# Editing a minibinder against a bacterial DUF1795 domain-containing protein

Target sequence: MSTNIESFGISVEVPDGWNGQIFRRPGDAGAQPQAVDEGDSSTFPVVHVGNFWLPAVRGDFGSGAVEQMSHDDVLVCLLEYEPEAASTALFAHEGIPRFTAGDFDPRTMQRSVAGMAGAQAFFRVNGRAFCVYAVVGSYARRSHLAPSVNRVLEGIEIG

Starting minibinder: NLFFFFSFPFFLYYFLLNLKKILKKKGYKKEDLEKLSDEELEKIFKEAIEKAAEMMRSGPDPDEVMRELYRNGMFGALLKLVEKYMEKNQ

The two are predicted to dock like this:
């Protein structure tokens, strides 16, 4: 059995026994129509899904949570970017990607953590720009853990 | 190519932040970026690469880099400037 969470036009099927959250950090976006000229502080949605407890205080790319992962854990972070980014070459890949075991690399981690590996991809869906960042608790076990990451990605719908 | 350059996206964030800082220090606004000459772009990019590498070795938390990068809505515009530079250097 899974639980569906939905916010900001993003729907996530969270596997039973897993933890998921869709959130947006506070910012000044609602206060000023000309925020671009005054230093835009707009924020965009973040999705975190993991098979372990997600600490309440954690970074958008999972800092704080990543350091608590065991070797059987995975963390999936989905970050939305400003709409203008969706027309750039970086975000040109249409659709939510999937990862192979070979995509996980210690050098792709936001911060190096011994024995762990990350994977990251940029894509767009419906004119919205995203990065997906996934962390596996064990580089050595990436062949076993990558399917779990992909199961999470298969449960994401973006409208 | 552009995709290979972005295979290390956390370096990309440091690079884009430093690119933004250099442009701001020189007085360029978002609308001025299309007017940069190839010579100016080359100089600015070389400086941004050097500063990004140094920042990664001794600098702030990547989350802080990301928050600062988005401060004035230039992320997409900076990416388009990178695309222009990469097309010129084929």
């Amino acid at each position: 059995m899974s639980t569906n969470i939905e916010s900001f036009g993003i729907s996530v099927e969270v596997p039973d026994g897993w933890n998921g959250q869709i959130f947006r950090r506070p910012g000044d976006a609602g206060a000023q129509p000309q925020a671009v000229d005054e230093g835009d502080s707009s924020t965009f949605p973040v999705v975190h899904v993991g098979n372990f407890w997600l600490p309440a205080v954690r970074g958008d790319f999972g800092s704080g949570a990543v350091e608590q992962m065991s070797h059987d854990d995975v963390l999936v972070c989905l970050l939305e970017y400003e709409p203008e980014a969706a027309s750039t070459a970086l975000f040109a890949h249409e659709g939510i990607p999937r990862f192979t075991a070979g995509d996980f690399d210690p050098r792709t981690m936001q911060r190096s953590v011994a024995g762990m590996a990350g994977a990251q991809a940029f894509f767009r869906v419906n004119g919205r720009a995203f990065c997906v960042y996934a962390v596996v608790g064990s580089y050595a076990r990436r062949s076993h853990l990558a399917p779990s990451v992909n199961r999470v990605l298969e449960g994401i719908e973006i409208g | 190519n552009l995709f290979f350059f972005f295979s290390f996206p956390f370096f990309l964030y440091y690079f884009l932040l430093n690119l933004k800082k250099i442009l701001k220090k020189k007085g360029y606004k978002k609308e001025d970026l299309e007017k940069l000459s190839d010579e100016e772009l080359e100089k600015i990019f070389k400086e941004a690469i050097e500063k990004a590498a140094e920042m990664m070795r001794s600098g702030p938390d990547p989350d802080e880099v990301m928050r600062e990068l988005y401060r004035n809505g230039m992320f997409g515009a900076l990416l388009k400037l990178v695309e222009k530079y990469m097309e010129k250097n084929q």

None of these binders has been made or tested; all structures and binding effects are computed predictions.

## F6W, N72F and L79F

This mutant changes F to W at position 6, N to F at 72 and L to F at 79. Binder F6 rests on target L90, N72 grazes target V36 and D40, and L79, in helix 5, packs against target T88, L90 and F91.

The edits appear to impair predicted binding and are dropped. W6 keeps its contact, F72 forms a backbone hydrogen bond with target G39, and F79 adds target A85. However, binder M66, F75 and E83 lose packing on target Y81, F91 and T88, respectively. The added bulk may unseat these neighbors.

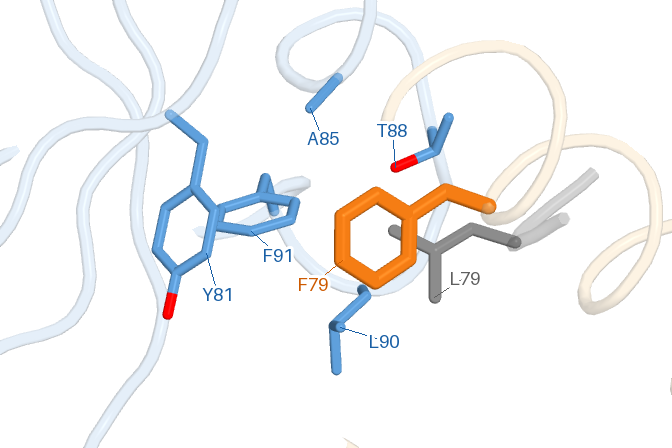
L to F at position 79 near target A85, T88, L90 and F91, with the old side chain gray, the new one orange and target residues blue. The close-ups each come from a single predicted structure, whose polar contacts are dashed; the description keeps to bonds found in a majority of the models.

## F8H and E83D

The edits are F to H at position 8 and E to D at 83. Binder F8, in a loop, has no lasting target contact. E83, in helix 5, packs on target T88 and A89 and hydrogen-bonds to the A89 backbone.

The predicted binding call is a large gain, and both edits carry forward. The shorter D83 keeps the same contacts, H8 only brushes target R107, and binder L79 gains target A85 while K80 loses target T88. These small changes do not explain the size of the gain.

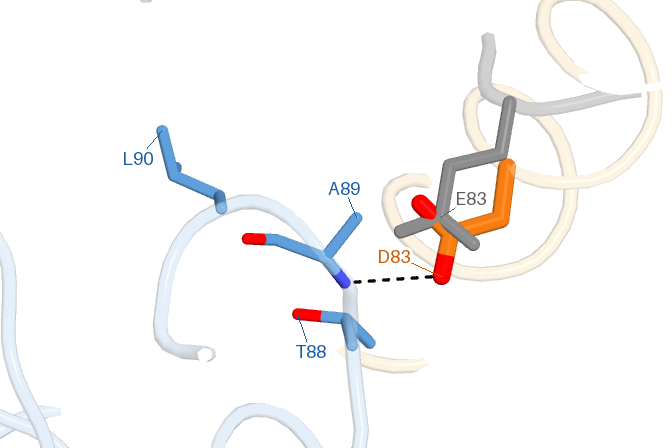
E to D at position 83 beside target T88, A89 and L90.

## P60V

The edit is P to V at position 60, a binder loop site with no persistent target contact.

Honestly, this mutant looks like an improvement in predicted binding, and it becomes the best design so far. V60 also stays clear of the target, but binder D63 gains a salt bridge to target R111, and F10 reaches target Q120. Removing proline's ring may let the loop position helix 4 better.

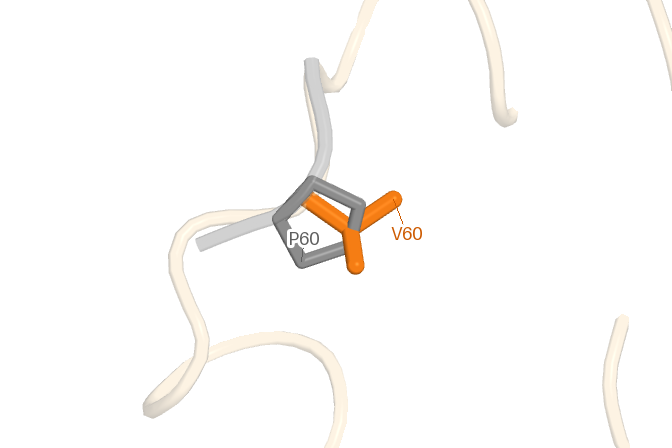
P to V at position 60, with no target residue close enough to draw.

## F10I, K24H and L79K

This mutant changes F to I at position 10, K to H at 24 and L to K at 79. Binder F10, in helix 1, packs among target F61, T108, M109, Q110, Q120 and Y133. K24 has no regular partner, and L79 covers target T88, L90 and F91.

Predicted affinity falls sharply relative to the best design so far, and the edits are dropped. No reliable pose emerges. Losing a broad aromatic ring and putting charge on a hydrophobic patch are both plausible causes.

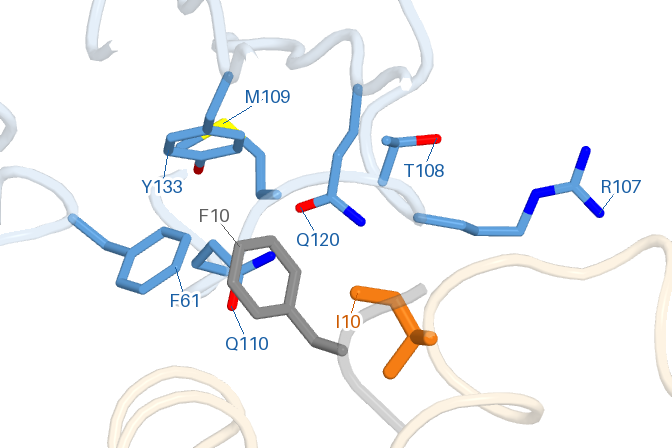
F to I at position 10 with target F61, M109, Q110 and Y133.

## F10W and K80I

Here F goes to W at position 10 and K to I at 80. Binder F10 occupies the site around target F61 and Y133, while K80 forms a salt bridge with target E84.

With these edits, the binder is expected to bind far less tightly, so neither stays. Its placement is uncertain. Tryptophan may fit the site poorly, and isoleucine cannot pair with a charge.

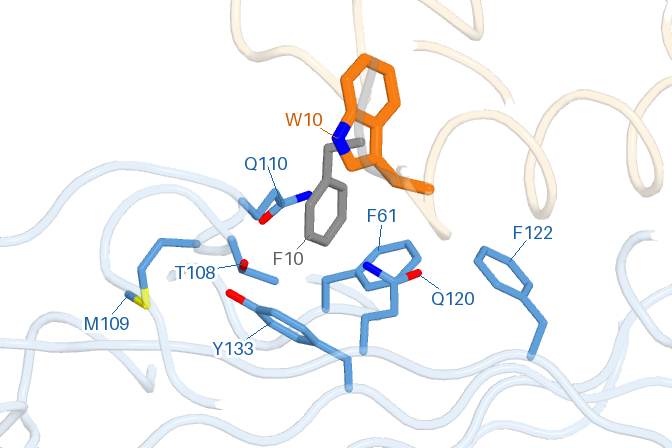
F to W at position 10, laid onto the earlier design's pose, near target F61, M109 and Y133.

## D61W and F75D

The edits are D to W at position 61 and F to D at 75. Binder D61, in a loop, forms a salt bridge with target R111. F75, in helix 5, packs on target Y81, E82, A85 and F91.

The pair appears to impair predicted binding severely and is discarded. W61 lies against target Q110 and R111 without the salt bridge, and D75 trades aromatic packing for a negative charge near target E82. Repulsion and lost packing probably contribute.

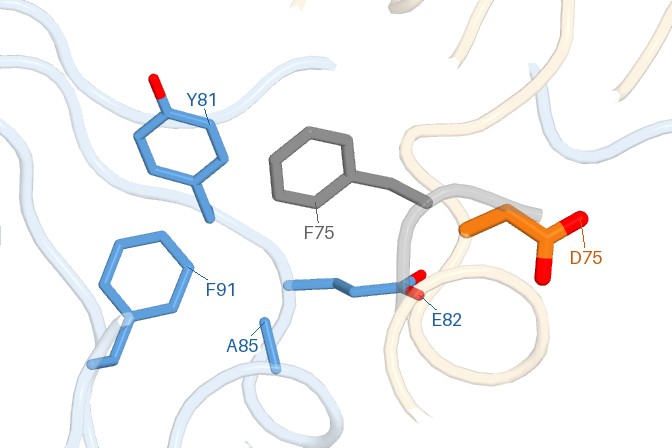
F to D at position 75 beside target Y81, E82, A85 and F91.

## F10L, P62A and Y70Q

This mutant changes F to L at position 10, P to A at 62 and Y to Q at 70. Binder F10 fills the site by target F61. In helix 4, P62 touches target Q110 and R111, and Y70 packs on target Y81 and hydrogen-bonds to the target E80 backbone.

The predicted binding call is a loss, so the best design so far stands. L10 only skims target M109 and Q110, A62 keeps just Q110, and Q70 keeps its packing without the hydrogen bond. Binder Y13 also loses target Y81. The smaller side chains likely leave the interface underfilled.

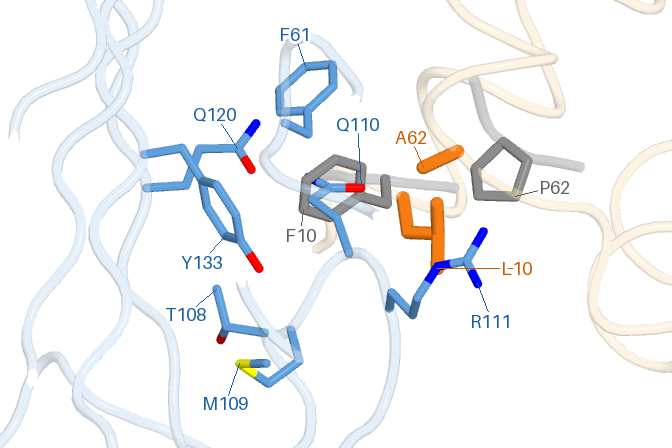
F to L at position 10 and P to A at 62 near target F61, M109, Q110 and R111.

## F10N, L12F and D83S

The edits are F to N at position 10, L to F at 12 and D to S at 83. Binder F10 packs around target F61 and M109, L12 touches target L90, and D83 holds target T88 and A89.

Honestly, this mutant looks like a big step backward in predicted binding, and it is set aside. No dependable pose is found. A small amide is probably a poor replacement for the ring at 10, though the other edits may contribute.

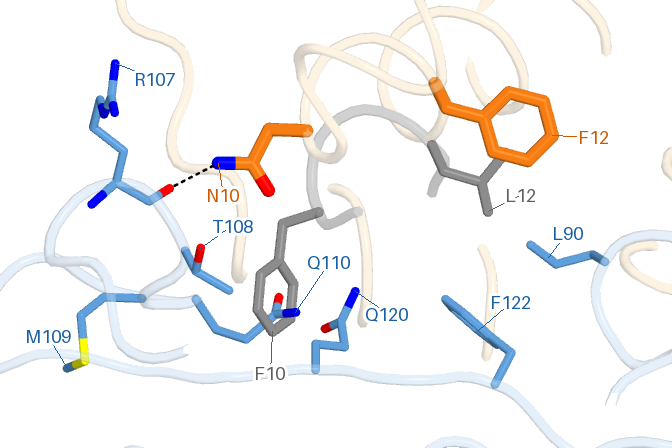
F to N at position 10 and L to F at 12 near target L90, M109, Q110 and F122.

## R71K

The edit is R to K at position 71, where the binder's loop arginine just grazes target D40.

For this variant, predicted affinity stays about level, and the edit is not kept. K71 packs on target D28 and forms a salt bridge with it. Such a pair may gain little over contact with water.

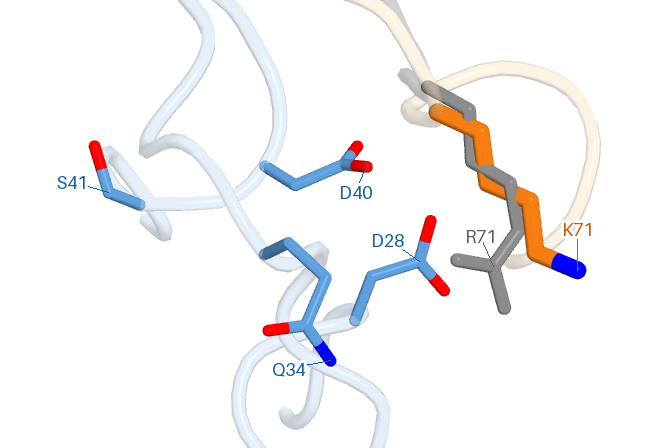
R to K at position 71 near target D28, Q34, D40 and S41.

## D63L and D83Y

Here D goes to L at position 63 and D to Y at 83. Binder D63, in helix 4, hydrogen-bonds to target S63 and Q110 and pairs with target R111. D83 hydrogen-bonds to the target A89 backbone.

With both edits, the binder is expected to bind much less tightly, and they are dropped. The model cannot place it with confidence. Leucine cannot make those polar bonds, and tyrosine may not suit the site by target A89.

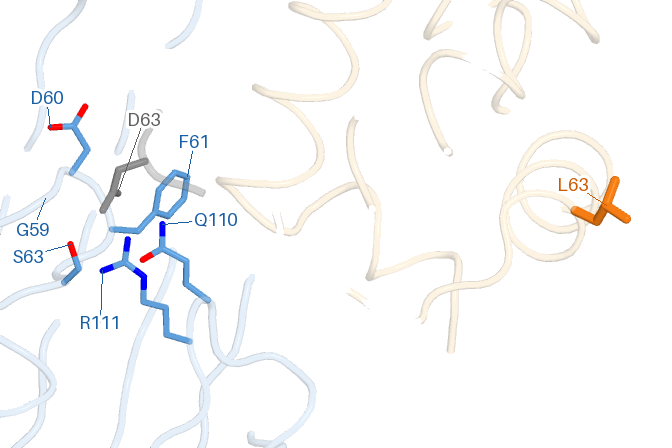
D to L at position 63, laid onto the earlier design's pose, near target S63, Q110 and R111.

## F10Y, Y13L and L79N

This mutant changes F to Y at position 10, Y to L at 13 and L to N at 79. Binder F10 and Y13 both pack on target F61. Y13 also touches target F122 and hydrogen-bonds to target Y81 and Q120, while L79 covers target T88, L90 and F91.

The combination appears to weaken predicted binding greatly and is not kept. The pose shifts: Y10 bonds to the backbone of target R107 and T108, L13 hardly reaches the target, and N79 loses target F91. The new hydrogen bonds seem unable to offset the lost packing.

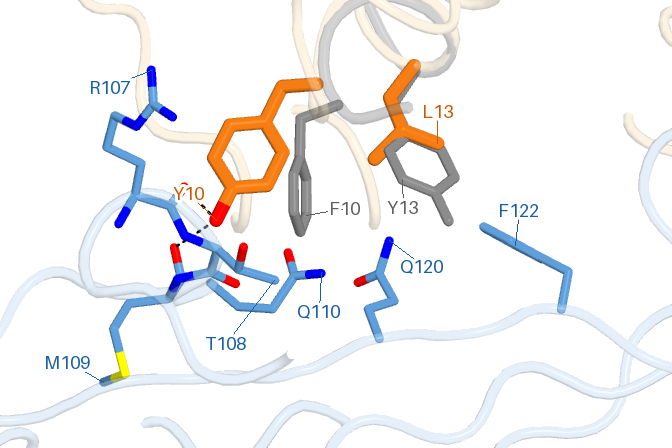
F to Y at position 10 and Y to L at 13, with the old binder laid onto the new pose, near target R107, T108, Q120 and F122.

## M74R and L79W

The edits, both in helix 5, are M to R at position 74 and L to W at 79. Binder M74 brushes target E82, and L79 sits on target T88, L90 and F91.

The predicted binding call is a large loss, and both are dropped. R74 forms salt bridges with target D40 and E84, and W79 spreads onto target Y81 and E82. But the pose moves, and binder F10 and Y13 lose their contacts with target Q120. The new interactions may come at the expense of helix 1.

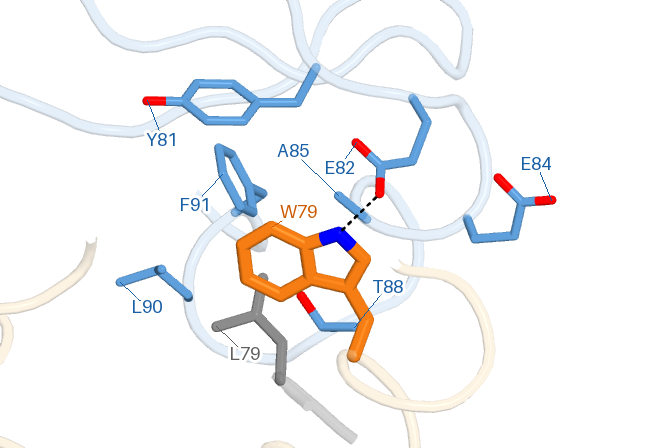
L to W at position 79 among target Y81, E82, T88 and F91.

## N72R, M74H and L79W

This mutant changes N to R at position 72, M to H at 74 and L to W at 79. Binder N72 shares a backbone hydrogen bond with target D40, M74 skims target E82, and L79 packs on target T88, L90 and F91.

Honestly, it looks like a major step backward in predicted binding, and the best design so far stays. R72 finds no stable partner, H74 reaches target E38 and G39, and W79 hydrogen-bonds to target E82. Binder F10 and Y13 again lose target Q120, suggesting a similar trade.

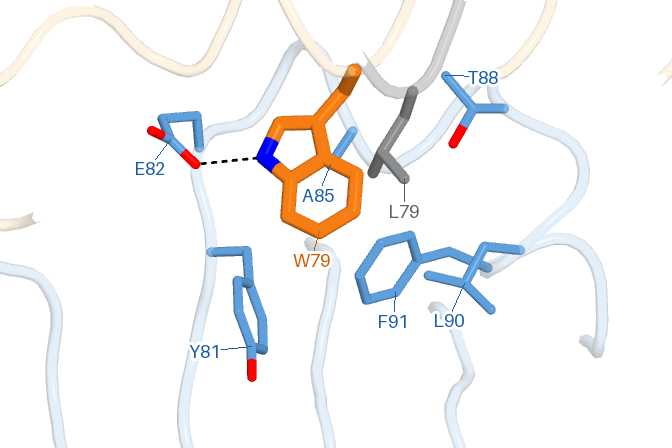
L to W at position 79 beside target Y81, E82, L90 and F91.

## M74R

The only edit is M to R at position 74, where the binder's methionine lightly touches target E82.

For this variant, predicted affinity falls steeply, so the edit is dropped. R74 pairs with target D40 and packs on target F44 and E82, and the pose shifts. This edit alone suffices for a large predicted loss, perhaps by drawing the binder toward the acidic stretch around target D40.

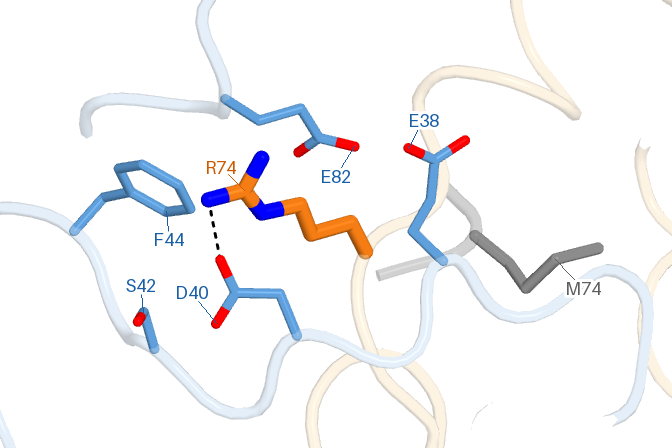
M to R at position 74, with the old binder laid onto the new pose, near target D40, F44 and E82.

## M55A, M66H and M86D

The edits are M to A at position 55, M to H at 66 and M to D at 86. Binder M55 and M86 have no sustained target contact. M66, in helix 4, packs on target F61 and Y81.

With these edits, the binder is expected to bind more tightly, and all three are kept. A55 and D86 remain off the interface, while H66 keeps the packing and adds a hydrogen bond to target Y81. That bond may help, but no mutant isolates it. Contacts also rearrange: binder F3 replaces F6 on target L90, and L12 replaces P9 on target F122.

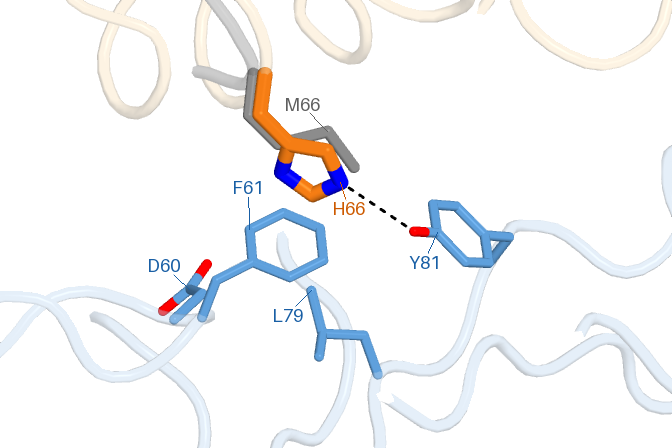
M to H at position 66 beside target F61 and Y81.

## The best design overall

Final sequence: NLFFFFSHPFFLYYFLLNLKKILKKKGYKKEDLEKLSDEELEKIFKEAIEKAAEAMRSGVDPDEVHRELYRNGMFGALLKLVDKYDEKNQ

It carries H8, A55, V60, H66, D83 and D86. Its modelled interface is confident, and its predicted binding is far better than the starting design's.

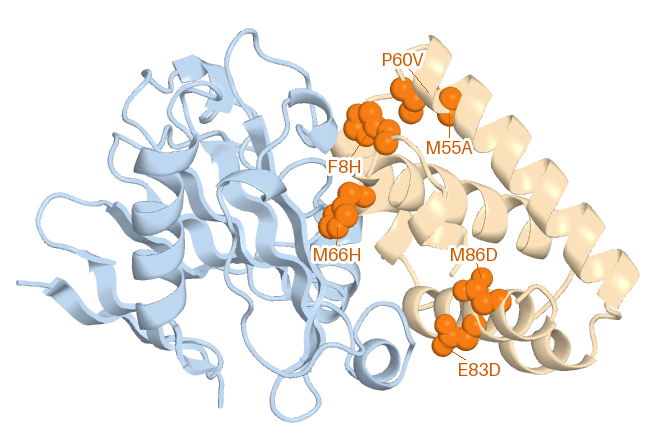
The final complex, with the target pale blue, the binder pale orange and side chains that differ from the start as orange spheres.

## What this target wants

The predictions favor aromatic packing around target F61 and Y81, supplied by binder F10, Y13, H66 and Y70, with hydrogen bonds from Y13 to target Q120 and H66 to target Y81. They also favor hydrophobic F75 and a medium-sized L79 over the target surface around A85, L90 and F91. Every mutant replacing F10 or L79 fares worse, although each carries other edits too.

Around this packing, the favored design has acids at binder 61 and 63 facing target R111, lysine at 80 facing target E84, and aspartate at 83 against the target A89 backbone. Valine is preferred to proline at binder 60 without touching the target, while arginine and lysine do about equally well at 71.

The predictions argue against arginine at binder 74 and, less directly, against an acid at 75, hydrophobic replacements for the charged contacts, and bulky or polar residues at 79. They favor preserving the existing fit over adding salt bridges or hydrogen bonds that displace it.